A Nanobody Against a Staphylococcal Acetyltransferase: Residue Choices at the Interface

The target is a GNAT family N-acetyltransferase from Staphylococcus, and the sequence shown may be one domain of it. Enzymes of this family move an acetyl group from acetyl-coenzyme A to an amine. The binder is a nanobody of 115 residues, a single domain that meets its target mainly through three loops, CDR1, CDR2 and CDR3. Both chains are numbered sequentially as shown.

Target sequence: MFEKVDVIDSALLDLLLLANPSKELLLEHLESGECFIYKNNFEVLGCYVLKEINKNRVELLDIAVSENKQGLGIGKKLLSHLFNYVKKSGYAEIIVGTGISSI

Starting nanobody sequence: QVQLQESGGGLVQAGGSLRLSCAVSGIIVSKHIMYWYRQAPGKQRELVAIIFKRGRLVYADSAKGRFTISRDNTKNTVYLQMDNLKPEDTAVYYCNAEYDSRQYWGQGTQVTVSS

Co-folded model of the target and the binder:
């Protein structure tokens, strides 16, 4: 299921590096943004990083689906959760950045 | 001048605990990303843990559930609490920071875990 994370293990870091292979840039994104994961009982299947720009606007900094789980609709689930979270939070706009590798 | 000094290493039996300290001068630890690395003999230096300026944490798989990175901003010190130590944790442990596009390293503290 979905959760916001404050602690990132090496498996999640490796997954995020698929979306953003620059480790320096990814660390900047993790410093400024919120990380959300989609998981089952065994593993993380996908994740995204979302940054507030202002009270109306957020930016999707990174989004990734586990390589062995692609083609299973996980990217669609990530985007649906993202849009619902953004709407519930009162933001009007989402900026989609480059560097998304799996959608 | 940025200086990092590790301490708290030593010899400990498997299953034991150690607390490493990194005393920092020249930068404020809460205003920089702080790292712990380790290097075992004959191996590459590897990431152990990160603490971000906002307090987000990253752990290597080998550290997850056993190690805890933290900081004390009044002492300008970063810590690594290591519990349930294993012989595989034997290494020199390094504190690291980036400041002004330069990397700063401590001299390291030896951790030796006997079986």
């Amino acid at each position: 299921m979905f959760e916001k994370v404050d602690v990132i293990d090496s498996a999640l870091l490796d997954l995020l590096l698929l979306a953003n292979p620059s480790k320096e840039l990814l660390l900047e994104h993790l410093e400024s943004g919120e990380c959300f994961i989609y998981k089952n009982n065994f593993e993380v299947l996908g994740c995204y990083v979302l940054k507030e720009i202002n009270k109306n606007r957020v930016e999707l900094l990174d989004i990734a689906v586990s390589e062995n789980k692609q083609g299973l609709g996980i990217g669609k689930k990530l985007l649906s959760h993202l849009f619902n979270y953004v709407k519930k939070s009162g933001y009007a706009e989402i900026i989609v950045g480059t560097g998304i590798s799996s959608i | 001048q940025v200086q990092l000094q590790e301490s708290g290493g030593g010899l400990v039996q498997a299953g034991g605990s150690l607390r490493l300290s990194c005393a920092v001068s020249g930068i404020i630890v809460s205003k920089h990303i702080m790292y712990w690395y380790r290097q075992a003999p004959g191996k590459q230096r590897e990431l152990v843990a990160i603490i971000f300026k906002r307090g987000r944490l990253v752990y290597a798989d080998s550290a997850k559930g056993r190690f805890t990175i933290s900081r004390d901003n009044t002492k300008n010190t970063v810590y690594l609490q290591m519990d349930n130590l294993k012989p595989e944790d034997t290494a020199v442990y390094y504190c690291n920071a980036e400041y002004d596009s330069r990397q700063y390293w401590g001299q390291g503290t030896q951790v030796t875990v006997s079986s």

The target site combines two kinds of surface. Helical residues S10, L13, K23, L27, L30 and E31 lie beside the loop residues D6, V7, I8, D9 and G33, with E34 at the start of a strand. Leucine, valine and isoleucine offer greasy patches, while D6, D9, E31 and E34 bring negative charge. Structures and outcomes alike are computed, not measured: they are plausible, but no experiment has checked them. For the starting nanobody the model finds no placement it can trust, so its contacts cannot be listed.

The first mutant, R54P/Y59R, changes two CDR2 residues of the starting nanobody, which is the first parent sequence. One replacement swaps a charged arginine for a rigid proline, and the other swaps an aromatic tyrosine for arginine. What the old residues touch is unknown. The mutant is a poorer predicted binder, and the parent sequence stays. It has no reliable placement either, so contacts cannot explain the drop, and the pair leaves open which replacement is responsible.

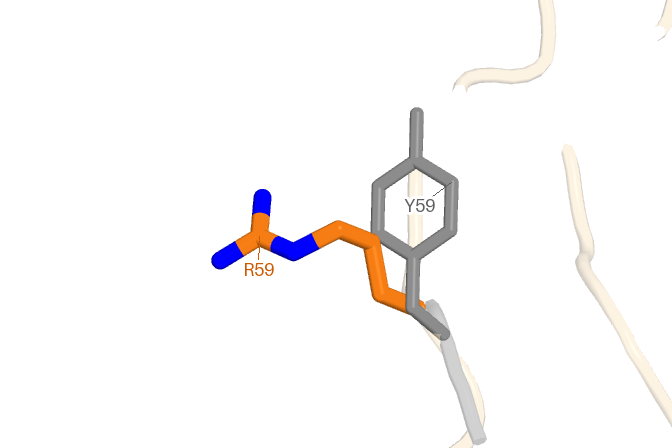
Y59R in close-up, with the old side chain in gray and the new one in orange; no target residue, which would be blue, is close enough to be drawn. Dashes in these pictures mark polar contacts in a single prediction; the text counts only contacts that most of the models share.

Mutant R54I/Y59R keeps the arginine at 59 but puts isoleucine, greasy and uncharged, at 54. The parent sequence is still the starting nanobody, with its contacts unresolved. This mutant also ranks lower in the prediction and is set aside. Again no placement is dependable. Both mutants so far lose the positive charge at 54, which may matter near so acidic a surface, but Y59R is present in both.

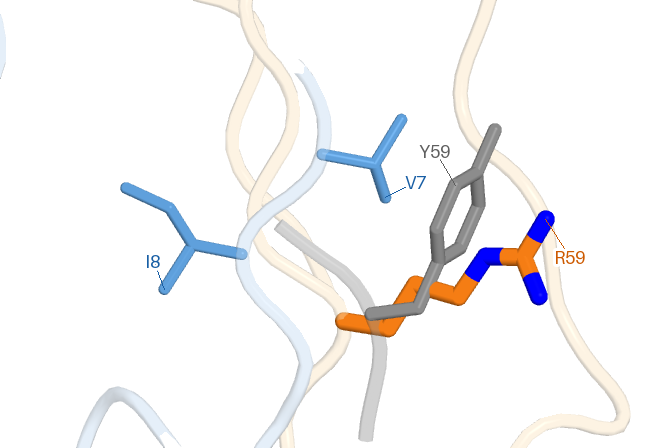
Y59R in close-up, with target residues V7 and I8.

R56I is a single replacement in CDR2, again on the starting nanobody. It trades a long, positively charged side chain for a compact, greasy one, and the old residue's partners are not known. The mutant is predicted to destabilize the complex, so the parent sequence is unchanged. Loss of a positive charge facing an acidic site is a possible reason, but no trusted placement supports it.

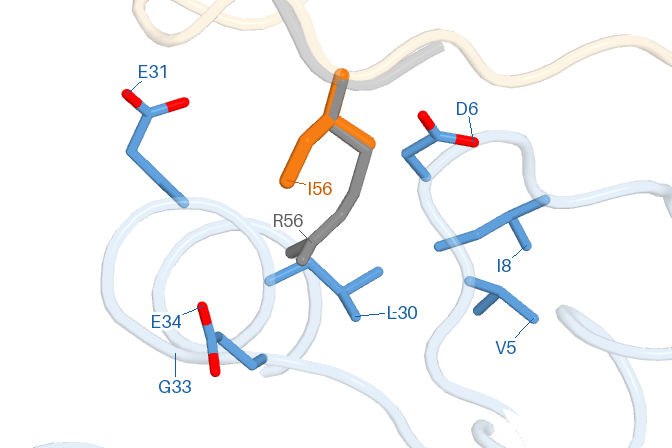
R56I in close-up, with target residues including D6, I8, L30, E31 and E34.

I28T moves to CDR1, where a greasy isoleucine gives way to the smaller, more polar threonine. Nothing can be said of what I28 touches in the parent sequence. Predicted affinity hardly moves, and the starting nanobody remains the parent sequence. The model seems indifferent to this change, though without a reliable placement it does not show why.

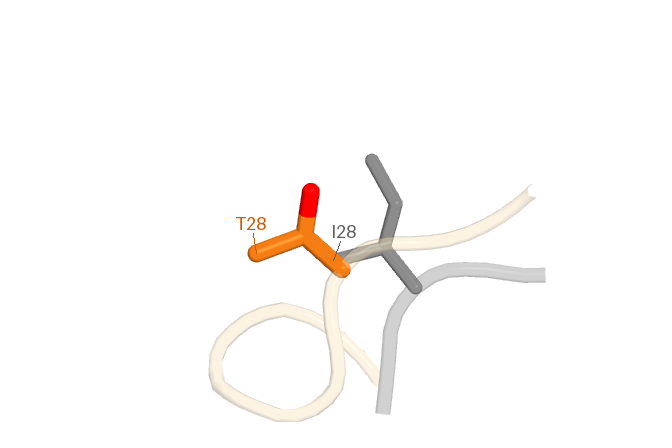
I28T in close-up, with no target residue close enough to be drawn.

Mutant R56M/Y59F returns to CDR2. Methionine is long like arginine but uncharged, and phenylalanine is tyrosine without its hydroxyl group. The contacts of the old pair are unresolved. Predicted affinity falls, and the mutant is not carried forward. As with R56I, a positive charge has gone from position 56, but the loss of the hydroxyl at 59 could contribute, and this pair cannot separate them.

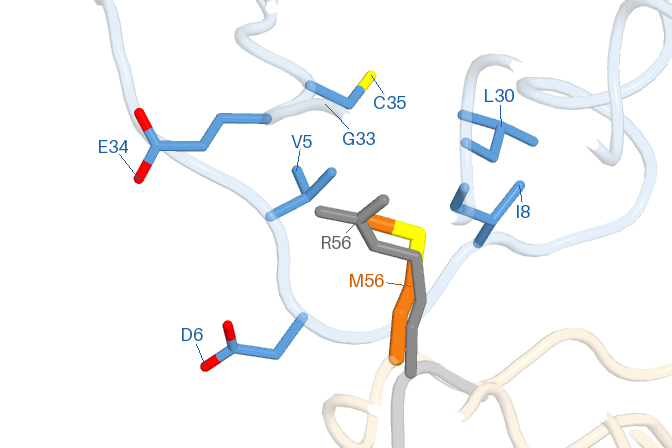
R56M in close-up, with target residues including D6, I8, L30 and E34.

V58W puts the largest side chain, tryptophan, in place of a small valine in CDR2 of the starting nanobody. The surroundings of V58 are not yet known. The mutant is a poorer predicted binder, and the parent sequence stays as it is. Sheer bulk is the likeliest objection, but no settled contacts are available to confirm it.

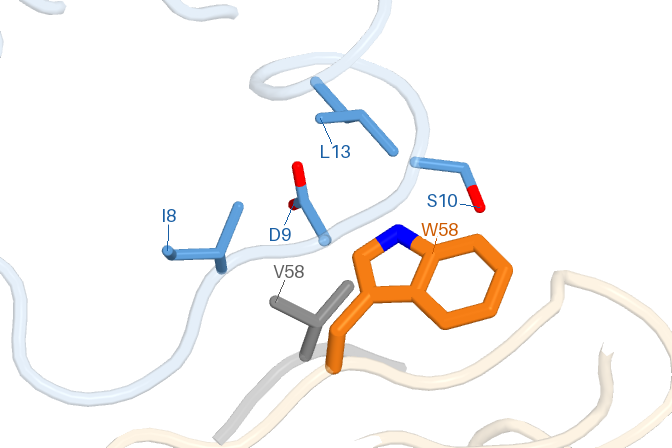
V58W in close-up, with target residues I8, D9, S10 and L13.

Y59R now stands alone on the starting nanobody, replacing the CDR2 tyrosine with arginine and leaving R54 in place. The partners of Y59 are still unknown. This mutant is predicted to stabilize the complex and becomes the parent sequence. The model now places the loop with confidence: R59 rests against V7 of the target, and its backbone hydrogen-bonds with the backbone of I8 and S10. Why arginine helps is unclear, since there are no earlier contacts to compare. The result does clarify the first two mutants: with Y59R favorable by itself, their predicted losses trace to proline or isoleucine at 54.

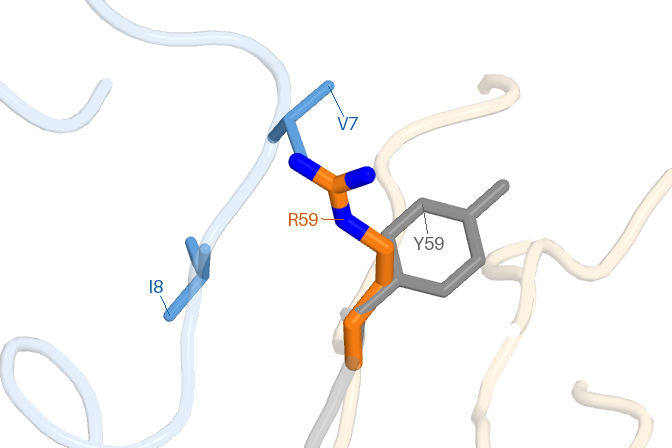
Y59R in close-up, with target residues V7 and I8.

K53N is made on the Y59R parent. In CDR2, K53 lies against E31 of the target and also hydrogen-bonds to it through its own backbone. Asparagine is shorter and carries no charge. The mutant is predicted to destabilize the complex strongly, and the parent sequence is kept. The trusted placement disappears, so no new contacts can be named. A likely reason is that lysine's positive charge suits the glutamate, and asparagine cannot supply it.

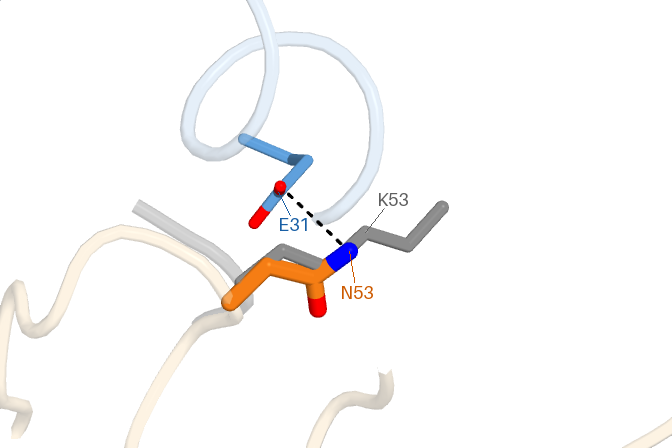
K53N in close-up, with target residue E31.

Y35D alters CDR1, where Y35 makes only a glancing contact with L27 of the target. The replacement puts a small, negatively charged aspartate where a large aromatic ring had been. Predicted affinity falls steeply, and Y59R remains the parent sequence. The model can no longer place the binder with confidence. A charged side chain next to a leucine is a poor match, which probably accounts for at least part of the loss.

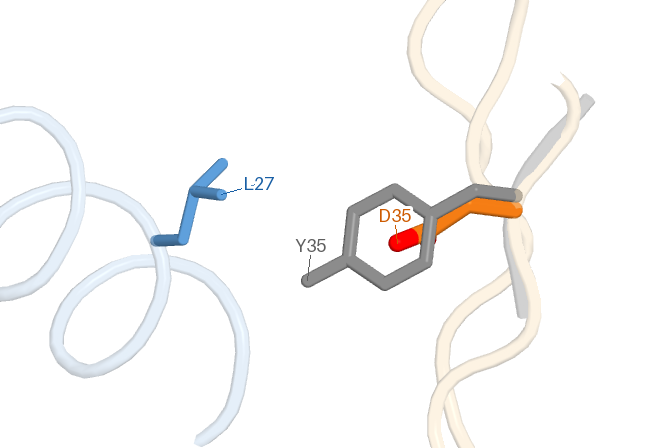
Y35D in close-up, with target residue L27.

F52L exchanges one greasy side chain for a smaller one. In the parent sequence, F52 sits in CDR2 against L27, L30 and E31 of the target. The mutant ranks higher in the prediction and becomes the new parent sequence, now carrying Y59R and F52L. L52 keeps the same three neighbors. Around it, the binder's I33 gains contact with L27, and R54 now lies against E31 and hydrogen-bonds through its side chain to the backbone of L30. In exchange, R56 leaves D6, and L57 loses a backbone hydrogen bond with D6. Perhaps the smaller leucine lets neighboring residues settle more closely.

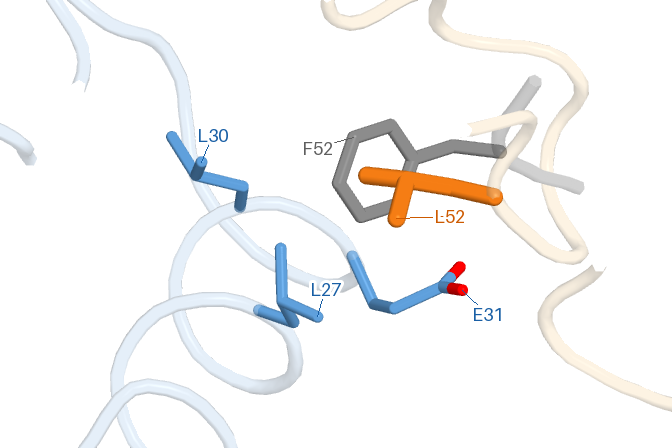
F52L in close-up, with target residues L27, L30 and E31.

Mutant R56I/R59Y makes two CDR2 replacements, the second restoring the tyrosine of the starting nanobody. In the parent sequence, the side chain of R56 hydrogen-bonds to the backbone of D6, L30 and G33, touches I8 and forms a salt bridge with E34. R59 makes backbone hydrogen bonds with I8 and S10. The mutant is a much better predicted binder and becomes the parent sequence. I56 now lies against D6, Y59 rests on V7 while keeping both backbone bonds, and L57 regains its backbone bond with D6. The binder's D61 gives up its contact and hydrogen bond with S10. So many polar contacts are lost that the list does not explain the gain, and the pair does not divide the credit. One comparison is clean, however: this sequence is the earlier, poorer-ranked R56I mutant plus F52L, so leucine at 52 changes the predicted outcome there.

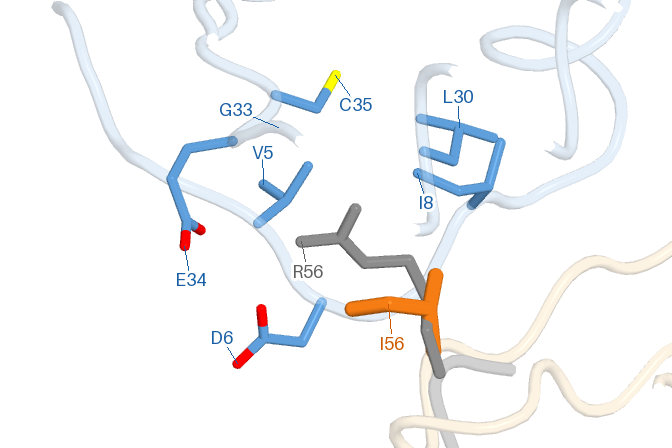
R56I in close-up, with target residues including D6, I8, L30, G33 and E34.

Mutant V58I/S101G pairs a CDR2 replacement with one in CDR3. In the parent sequence, V58 nestles against I8 and L13, while S101 has no lasting contact with the target. Predicted affinity is about level, and the parent sequence is retained. I58 keeps both greasy neighbors, G101 still touches nothing steadily, and L52 loses its contact with L27. Valine and isoleucine are both aliphatic and close in size, which may be why the model barely distinguishes them.

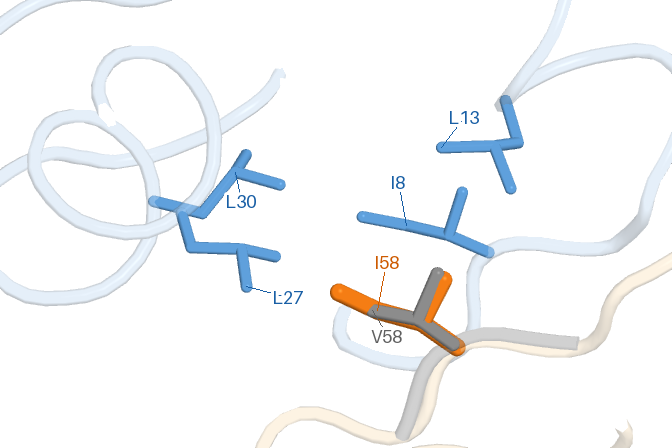
V58I in close-up, with target residues I8, L13, L27 and L30.

R54Y tests an aromatic side chain at 54 in CDR2. The R54 side chain of the parent sequence is busy: it hydrogen-bonds to the backbone of L30, E31 and G33, lies along E31 and forms a salt bridge with E34. The mutant is a far poorer predicted binder and is dropped. Its placement is no longer trustworthy. Tyrosine has no positive charge with which to answer E34, a likely reason that also fits the earlier proline and isoleucine results.

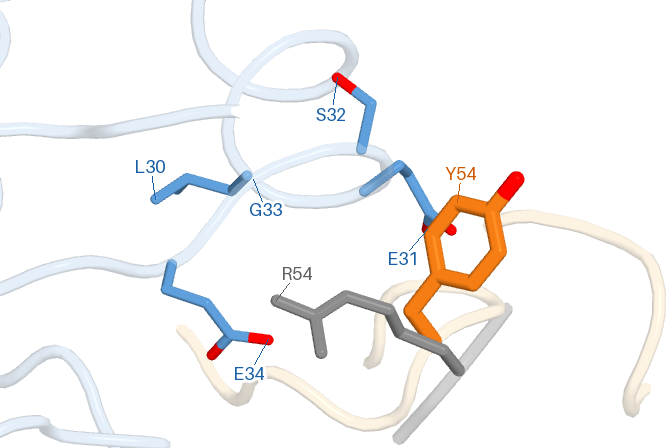
R54Y in close-up, with target residues L30, E31, S32, G33 and E34.

Mutant I50V/L52I makes two conservative-looking replacements in CDR2. I50 of the parent sequence contacts L27, and L52 contacts L27, L30 and E31. All four side chains involved are aliphatic. Even so, the mutant is predicted to destabilize the complex severely, and the parent sequence stands. No dependable placement remains. Valine is smaller than isoleucine, and isoleucine is shaped differently from leucine, so poorer filling of the space around L27 is possible, but the share of each replacement is unknown.

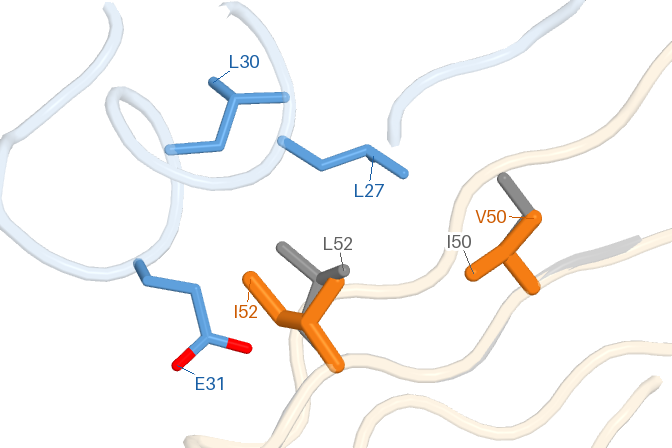
L52I and I50V in close-up, with target residues L27, L30 and E31.

L52N isolates position 52. Asparagine is polar, whereas the leucine it replaces sits among L27, L30 and E31 of the target. The mutant ranks far lower in the prediction, and the parent sequence is kept. The confident placement is lost once more. A polar amide is a poor companion for two leucines, which is the simplest likely explanation.

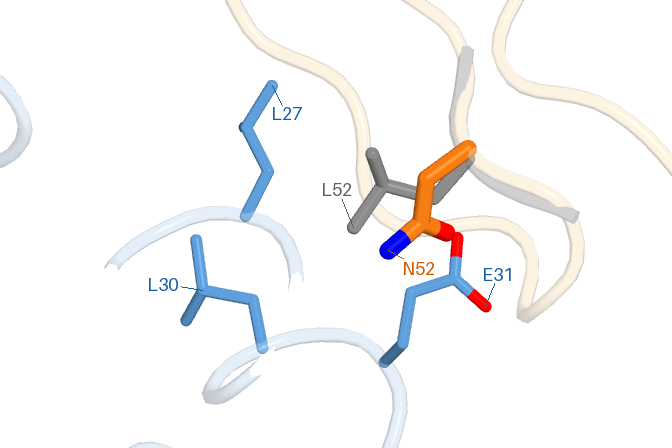
L52N in close-up, with target residues L27, L30 and E31.

Mutant V58I/D100E again places isoleucine at 58, this time with a CDR3 aspartate lengthened to glutamate. V58 touches I8 and L13 in the parent sequence, and D100 has no steady partner. The mutant is predicted to bind about as well as its parent, which is not replaced. I58 holds the same two neighbors, E100 stays uninvolved, and L52 again loses L27. Keeping an aliphatic side chain at 58 probably preserves what matters there.

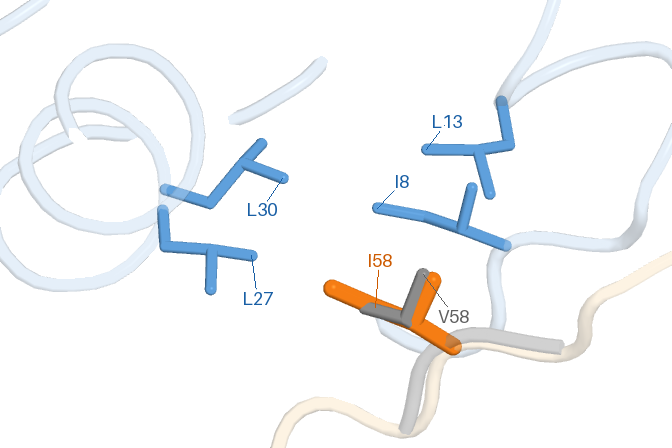
V58I in close-up, with target residues I8, L13, L27 and L30.

Mutant H32N/V58I combines isoleucine at 58 with a CDR1 replacement. H32 makes no lasting contact with the target, and V58 has its usual place against I8 and L13. The predicted ranking is practically the same, and the parent sequence continues. N32 is as detached as the histidine was, and I58 keeps both contacts. A residue that touches nothing has little to lose, which likely explains the tolerance at 32.

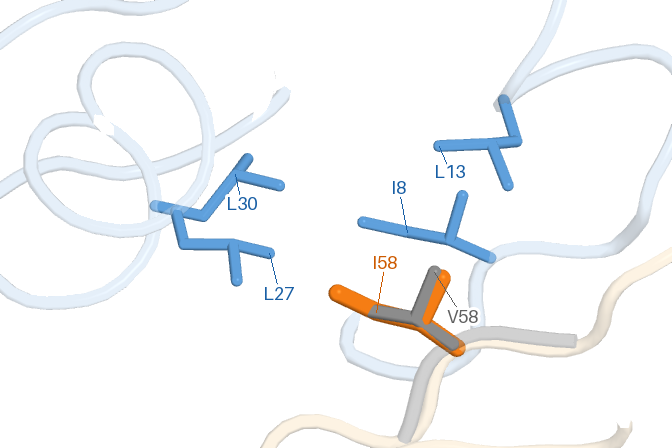
V58I in close-up, with target residues I8, L13, L27 and L30.

Mutant L52K/R54V changes the character of two CDR2 positions at once: a greasy residue becomes charged, and a charged one becomes greasy. In the parent sequence, L52 lies against L27, L30 and E31, while R54 holds E34 by a salt bridge, touches E31 and hydrogen-bonds to the backbone of L30, E31 and G33. Predicted affinity drops sharply, and the mutant is rejected. No trusted placement survives. Moving the positive charge from 54 to 52 does not appear to be an even trade, though the two effects cannot be separated.

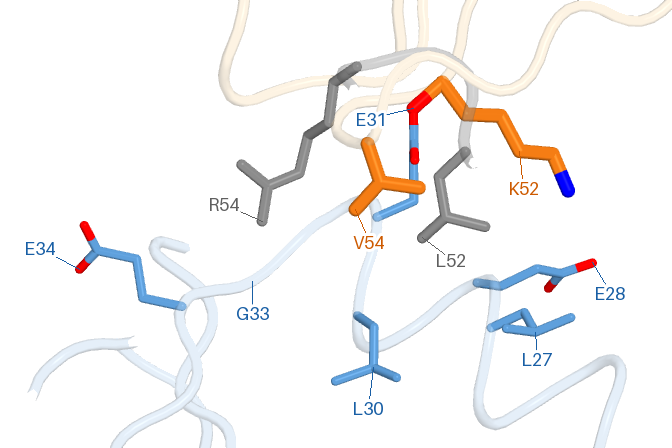
R54V and L52K in close-up, with target residues including L27, L30, E31, G33 and E34.

The best-ranked sequence overall is therefore the R56I/R59Y mutant. Because position 59 has returned to tyrosine, it differs from the starting nanobody only by F52L and R56I, and it is a much better predicted binder.

Best-ranked nanobody sequence: QVQLQESGGGLVQAGGSLRLSCAVSGIIVSKHIMYWYRQAPGKQRELVAIILKRGILVYADSAKGRFTISRDNTKNTVYLQMDNLKPEDTAVYYCNAEYDSRQYWGQGTQVTVSS

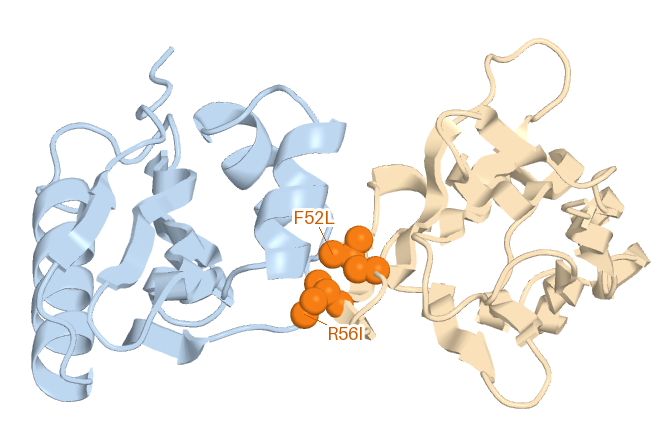
The whole final complex, with the target in pale blue, the binder in pale orange, and the side chains that differ from the starting nanobody as orange spheres.

What this target wants, as far as the predictions go, is a CDR2 that is greasy in some places and positively charged in others, with support from CDR1. Position 52 carries much of the interface. Leucine is favored over phenylalanine against L27 and L30, and asparagine is strongly disfavored. Lysine and isoleucine also fare badly there, but only alongside a second replacement. I50, I33 and Y35 add contacts with L27. Aspartate at 35 is to be avoided, valine at 50 is doubtful because it was tried only with L52I, and I33 was never varied.

Position 54 calls for arginine, which answers E34 and reaches the backbone of L30, E31 and G33. Proline, isoleucine and tyrosine are all predicted to cost affinity, as is valine when paired with L52K. Lysine is favored at 53, beside E31, over asparagine.

At 58, a modest aliphatic side chain suits I8 and L13: valine and isoleucine look interchangeable, while tryptophan ranks lower in the starting nanobody. L57 and Y59 contribute backbone hydrogen bonds along D6, V7, I8 and S10, and both also touch V7.

Positions 56 and 59 depend on their surroundings. Isoleucine at 56 ranks lower with phenylalanine at 52 but belongs to the best sequence with leucine there. Arginine at 59 helps the starting nanobody, yet the best sequence has tyrosine. Such residues are best retested whenever a neighbor changes. Positions 32, 100 and 101 make no steady contact and tolerate the changes tried, so the predictions favor spending effort on CDR2 first.